# Reading a minibinder's interface with Francisella trehalase

The surface our binder covers is a stretch of largely hydrophobic helices, dotted with charged side chains and bordered by loops. It belongs to alpha,alpha-trehalase from Francisella, an enzyme that splits trehalose into glucose. The binder has 68 residues and three helices.

Target sequence: MVHRIFTTKKSYQVSRISKKRKQLIQDKFWNNQKEFFYDLNHVKNELTDITSLAGIAPLFLNIATDQQALKVAKIIEKDFLTEYGLITTLTNTTQQWDSPNGWALLHFEAVIGLNNYGFDKLAKTIATRFINTVNAKFKQTGKIREKYDVIIPEQKAGGGEYIVQDGFGWTNGVVKSFIKMYNL

Starting binder: MPSERVEELAKKLIDEMDEMYRNRPEGYSFFGLFATVRQYAIFLDSEEKEELKEIAVDAIAEILEKEN

Predicted complex (target, then binder):
């Protein structure tokens, strides 16, 4: 292994992602039939088939087209949004079942991504519901976590292997950001 | 001043992307790279966030170009 993928020193002042490079990302991660972004297996050149909130990343990165963002936002509102926040995966479409957990960092990504494309009311609804969930659980337990049950909040957020040691800084950052954004 | 912190994080991001690419047995998780970007961005101001995002997008595109 002698060659690195990245050999160019990039200036901090980068503003010139070409239209062609932007379109490449827009096309490579997009499933037109499902109207959502999926991860890419670059060896097989195949999209994965797990519908996950992480597919909002192109909105967060400002790389999605307006049409892609609209379709993603509709799916987020219809299929991911609960009264308590955003779930992470649509488990009824896969054999791989995860606990229906809402992750603080994914809420941050979703709120920023949706605001980037003008879906401000949806973004505010998401942020407000997530903060309410965090506050209610803090009132009950005295603790801040990195993930919360956003379907049945009285249940422990579970599924097994949550690493507790590194979480509290991210959720505090997310809550602080949402409070600042919405004067909550 | 905003360039100094972003440049340091961008270097770390690029090094992580390169290491993940070199160590892959089969397949490469771009959603894993996106996760790293959001982890760094939560602590940045608005201008710093946008600069990191552009660097990340450009790096991802470069990987995609080299795989074709």
């Amino acid at each position: 292994m002698v060659h690195r993928i990245f050999t160019t020193k990039k200036s901090y002042q980068v503003s010139r992602i070409s239209k062609k490079r932007k379109q490449l990302i827009q096309d490579k991660f997009w499933n037109n039939q499902k109207e959502f972004f999926y991860d890419l297996n670059h060896v097989k050149n195949e999209l994965t088939d797990i519908t996950s909130l992480a597919g909002i990343a192109p909105l967060f990165l400002n790389i999605a087209t307006d049409q892609q963002a609209l379709k993603v936002a509709k799916i987020i509102e219809k299929d991911f949004l609960t009264e308590y926040g955003l779930i992470t995966t649509l488990t009824n479409t896969t054999q791989q079942w995860d606990s229906p957990n809402g992750w603080a960092l994914l809420h941050f990504e979703a709120v920023i991504g949706l605001n980037n494309y003008g879906f401000d009311k949806l973004a505010k609804t998401i942020a407000t519901r997530f903060i309410n969930t965090v506050n209610a659980k803090f009132k009950q337990t005295g603790k801040i976590r990195e993930k919360y049950d956003v379907i049945i909040p009285e249940q422990k957020a579970g599924g097994g292997e949550y690493i507790v040691q590194d979480g509290f800084g991210w959720t505090n950052g997310v809550v602080k950001s949402f409070i600042k954004m919405y004067n909550l | 001043m905003p360039s100094e912190r972003v440049e340091e994080l961008a270097k770390k991001l690029i090094d992580e992307m390169d290491e993940m690419y070199r160590n892959r047995p089969e397949g490469y998780s771009f959603f894993g790279l996106f996760a790293t970007v959001r982890q760094y961005a939560i602590f940045l101001d608005s201008e710093e966030k946008e600069e990191l995002k552009e660097i990340a997008v450009d790096a991802i595109a470069e990987i995609l170009e080299k795989e074709n």

Every structure and effect here is computed rather than measured, from comparisons of how predicted interfaces score. We judge each variant against the reference, the best design up to that point.

## 1. Glu7 to Ala

We begin in the binder's first helix, changing Glu7, which rests against the target's Tyr12, to Ala. Predicted binding is essentially unchanged. Alanine makes no lasting contact with the target, so the glutamate probably contributes little. The starting design remains the reference.

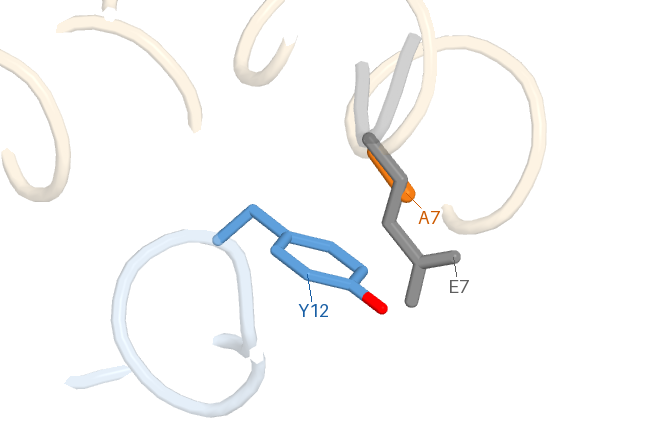
Binder Glu7 to Ala beside target Tyr12, with the old side chain gray, the new one orange and target residues blue. Here and below, any dashes link polar atoms that lie close in one sampled model; a bond that most other predictions lack is treated as absent in the text.

## 2. Met17 to Glu

Further along that helix, Met17 lies against the target's Phe6, and we change it to Glu. This variant scores far below the reference. The glutamate leaves Phe6 and only grazes the target's Ile5. A likely reason is that a carboxylate sheds water at a cost that these hydrophobic neighbors cannot repay.

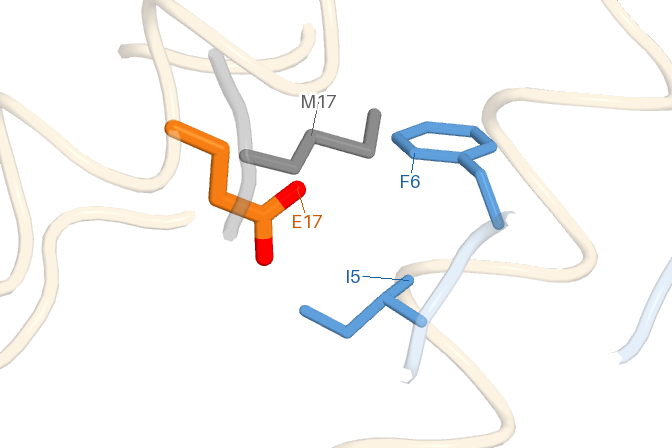
Binder Met17 to Glu, with target Ile5 and Phe6.

## 3. Arg38 to His

Now we move to the second helix and change Arg38 to His. The arginine lies along the target's Leu105 and Leu106 and forms a salt bridge with its Glu109. Predicted binding is weaker. Histidine touches the target's Phe60, Leu105, Phe108 and Glu109, but the salt bridge is gone. Shorter and mostly uncharged, it presumably cannot replace that ion pair.

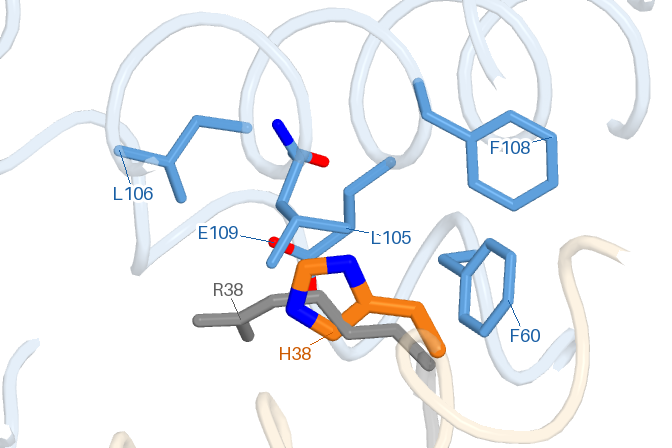
Binder Arg38 to His, with target Phe60, Leu105, Leu106, Phe108 and Glu109.

## 4. Tyr21 to Asp and Arg22 to Tyr

Here two neighbors in the first helix change together, Tyr21 to Asp and Arg22 to Tyr. Tyr21 touches the target's Ile5, while Arg22 has no steady partner on the target. The pair is predicted to impair binding. Neither new residue holds a contact, and the binder's Tyr28 loses the target's His42. Trading a ring for a charge near Ile5 may be the cost, though we cannot separate the two changes.

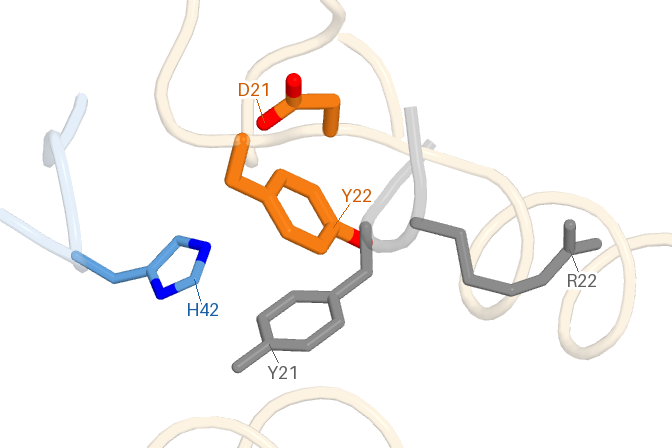
Binder Tyr21 to Asp and Arg22 to Tyr, with target His42 and the old binder laid onto the new pose.

## 5. Glu26 to Val

In the loop after the first helix, Glu26 just brushes the target's Val43. We change it to Val, and the variant scores level with the reference. The new valine does settle against Val43, but a small hydrophobic contact here apparently adds little, and we do not keep it.

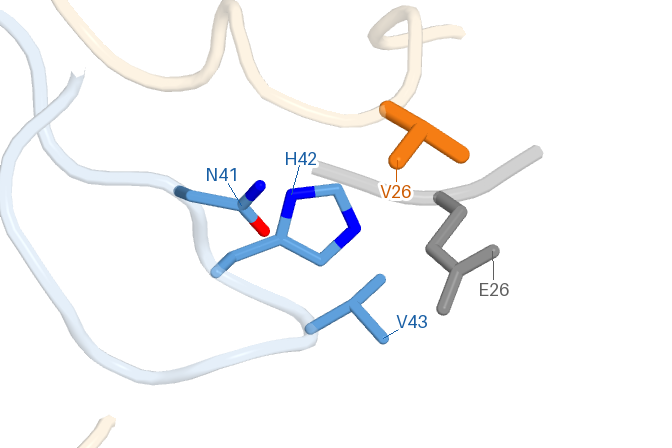
Binder Glu26 to Val, with target Asn41, His42 and Val43 and the old binder laid onto the new pose.

## 6. Lys53 to Glu

Next we reverse a charge in the third helix, Lys53 to Glu. The lysine leans on the target's Phe60 and Leu61 and hydrogen-bonds to the Phe60 backbone. The variant is predicted to bind worse. Glutamate retains only Leu61, and the binder's Glu50 also loses its hydrogen bond to the target's Asn62. Lysine can donate a hydrogen bond to a backbone carbonyl and a carboxylate cannot, which probably accounts for the decline.

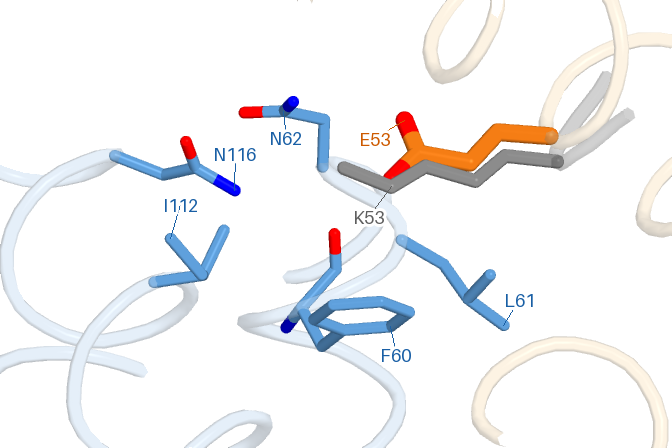
Binder Lys53 to Glu, with target Phe60, Leu61, Asn62, Ile112 and Asn116.

## 7. Phe43 to Trp

Back in the second helix, Phe43 sits against the target's Trp170, and we enlarge it to Trp. There is no clear difference in predicted binding. The larger ring keeps Trp170 and also reaches the target's Gly173, so there seems to be room here but little reward for filling it. We stay with Phe.

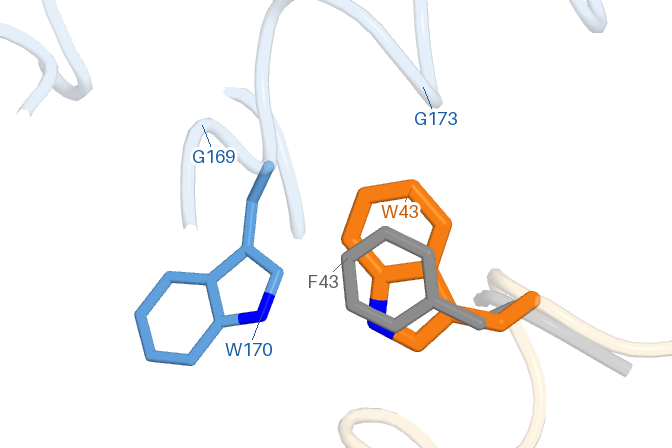
Binder Phe43 to Trp, with target Gly169, Trp170 and Gly173.

## 8. Ile42 to Val

Next door, Ile42 nestles among the target's Leu105, Phe108, Gly173 and Val174. Changing it to Val removes a single methylene group. This variant scores above the reference and takes its place.

Valine touches the same target residues, and elsewhere the binder's Arg22 picks up the target's Val2. The contacts do not really explain the gain. Perhaps the smaller side chain fits this hollow more comfortably.

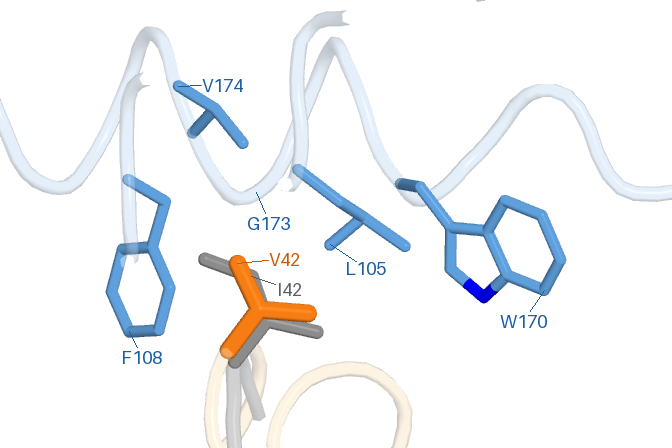
Binder Ile42 to Val, with target Leu105, Phe108, Trp170, Gly173 and Val174.

## 9. Phe31 to Tyr and Phe34 to Tyr

With Val42 in place, we add hydroxyls to two rings of the second helix, changing Phe31 to Tyr and Phe34 to Tyr. Phe31 contacts the target's Tyr38, Asp39, Ala54 and Gly55, and Phe34 its Ala57 and Leu61. Predicted binding comes out weaker.

Tyr31 makes new hydrogen bonds to the target's backbone at Phe37, Asp39 and Gly55, and Tyr34 adds the target's Phe29. More contacts evidently need not mean a better fit. Burying the hydroxyls may cost more than those bonds return, although either change could be responsible.

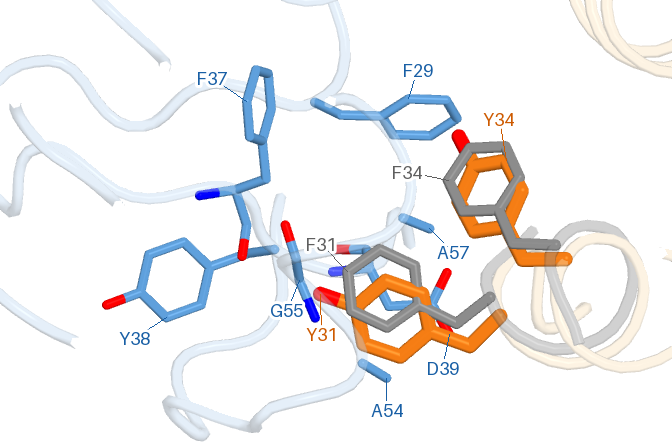
Binder Phe31 to Tyr and Phe34 to Tyr, with target Phe29, Phe37, Tyr38, Asp39, Ala54, Gly55 and Ala57.

## 10. Glu26 to Phe and Phe30 to Ile

This variant combines Glu26 to Phe with Phe30 to Ile. Glu26 skims the target's Asn41 and Val43. The binder's Phe30 lies against the target's Phe29 and Leu40, with a backbone hydrogen bond to Asp39. Together the changes are predicted to impair binding.

Phe26 hardly reaches Val43. Ile30 keeps Phe29 and the backbone bond but exchanges Leu40 for His42, and the binder's third helix loses contacts with the target's Ile25 and Lys28. We might suspect the missing ring at position 30, but neither change is tested alone.

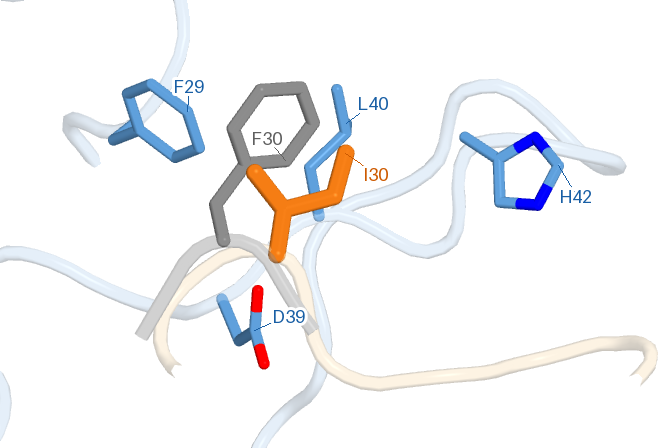
Binder Phe30 to Ile, with target Phe29, Asp39, Leu40 and His42.

## 11. Arg38 to Gln

We return to Arg38, with its salt bridge to the target's Glu109 and its contacts with Leu105 and Leu106, and change it to Gln. The result scores below the reference. Glutamine hydrogen-bonds to Glu109 and touches the target's Phe60 and Leu105, but misses Leu106. As with histidine, the likely shortfall is in charge and reach.

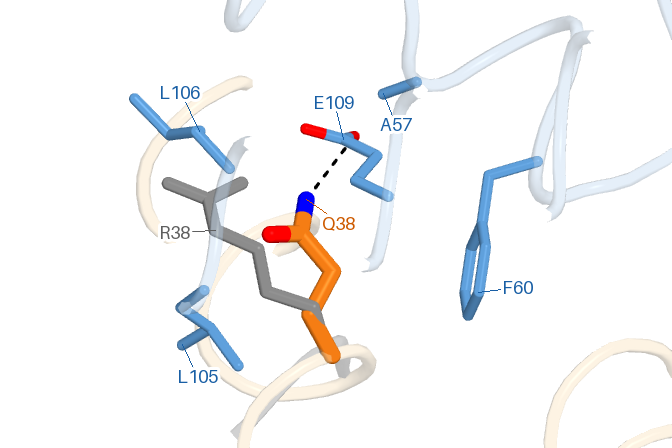
Binder Arg38 to Gln, with target Ala57, Phe60, Leu105, Leu106 and Glu109.

## 12. Tyr28 to Phe and Lys49 to Met

Now we change Tyr28 to Phe in the loop and Lys49 to Met in the third helix. Tyr28 rests on the target's His42, and Lys49 makes only glancing contact with its Phe108. Predicted binding is stronger, and both changes enter the reference.

Phe28 keeps His42, while Met49 tucks against the target's Phe60, Phe108 and Ile112. A flexible, uncharged side chain plausibly suits that hydrophobic patch better than lysine, though we cannot divide the credit between the changes. The binder's Met17 also loses the target's Phe6, which suggests that the earlier trouble with Glu17 goes beyond losing that contact.

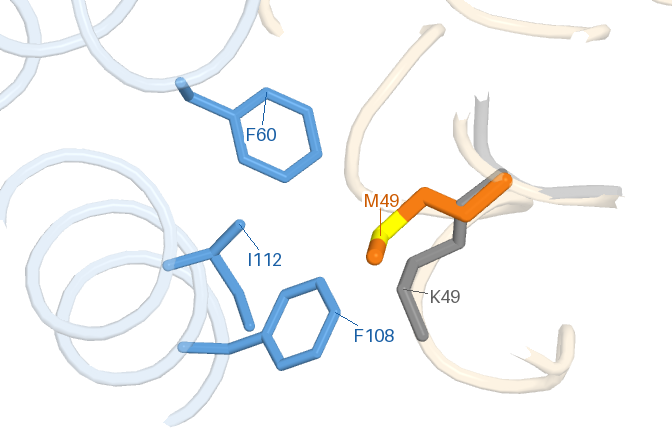
Binder Lys49 to Met, with target Phe60, Phe108 and Ile112.

## 13. Pro2 to Leu and Glu67 to Met

At the binder's two ends, we change Pro2 to Leu and Glu67 to Met. Pro2 touches the target's Gln13 and Val14, and Glu67 grazes its His42. The variant is predicted to bind about as well as the reference. Leu2 only brushes the target's Tyr12, while Met67 lies against His42. The ends may be tolerant, or the effects may cancel. Neither change is carried forward.

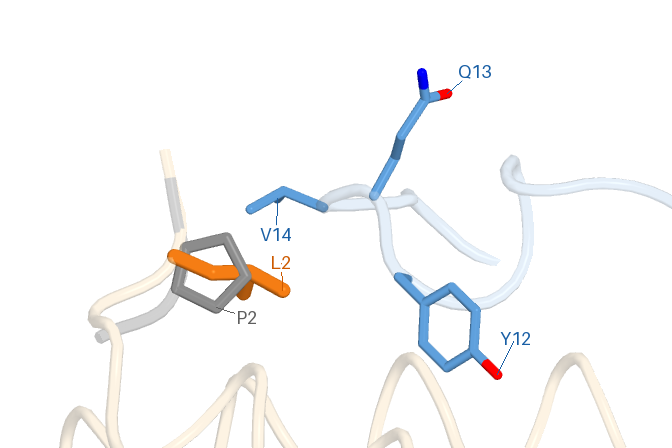
Binder Pro2 to Leu, with target Tyr12, Gln13 and Val14.

## 14. Arg38 to Phe and Phe43 to Tyr

In the second helix, we pair Arg38 to Phe with Phe43 to Tyr. Arg38 still bridges to the target's Glu109, and Phe43 now spans its Phe168, Gly169, Trp170 and Gly173. Predicted binding is weaker with this pair.

Phe38 contacts the target's Phe60, both leucines and Glu109, but cannot form a salt bridge. Tyr43 keeps Trp170 and hydrogen-bonds to the Phe168 backbone, giving up the glycines. The lost charge fits the other results at position 38, although Tyr43 may contribute.

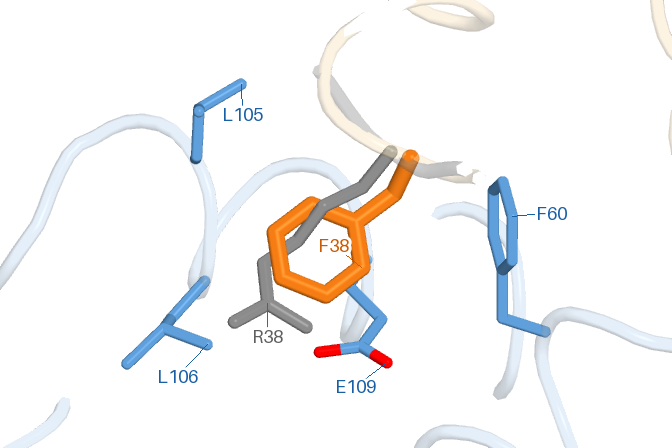
Binder Arg38 to Phe, with target Phe60, Leu105, Leu106 and Glu109.

## 15. Ile14 to Thr

In the first helix, Ile14 touches the target's Phe6 and Tyr12, and we change it to Thr. Predicted binding holds roughly steady, so the reference stands. Threonine has no lasting target contact, and the binder's Ala10 and Lys11 also let go of Tyr12. These contacts seem to carry little weight.

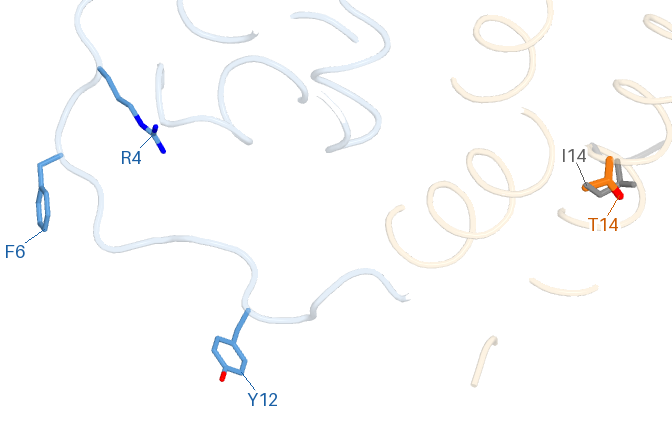
Binder Ile14 to Thr, with target Arg4, Phe6 and Tyr12.

## What this target wants from a binder

The best design carries Tyr28 to Phe, Ile42 to Val and Lys49 to Met. It scores above the starting design, and its interface is predicted with confidence.

Final binder: MPSERVEELAKKLIDEMDEMYRNRPEGFSFFGLFATVRQYAVFLDSEEMEELKEIAVDAIAEILEKEN

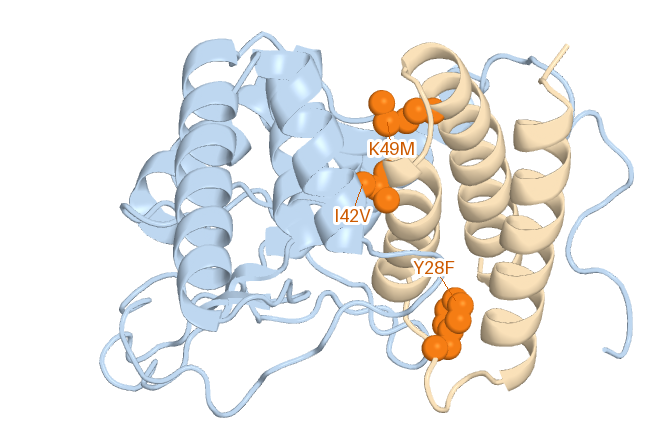
The whole final complex, with the target pale blue, the binder pale orange and the side chains that differ from the start as orange spheres.

The predictions favor a hydrophobic second helix anchored by well-placed charges. On the binder, that means Phe at positions 30, 31 and 34, judging from paired changes, a compact Val at 42, and a ring such as Phe or Trp at 43 against the target's Trp170. Met49 on the target's Phe60, Phe108 and Ile112 is favored together with Phe28. Position 38 prefers Arg for its salt bridge to the target's Glu109, and position 53 prefers Lys to Glu, probably for its hydrogen bond to the target's backbone.

Above all, the predictions argue against a negative charge at binder position 17, near the target's Ile5 and Phe6. They also disfavor Asp21 with Tyr22, and hydroxyls on both rings at 31 and 34. Binder positions 7, 14 and 26 and the chain ends appear more forgiving, and gaining or losing a contact there does little to predicted binding.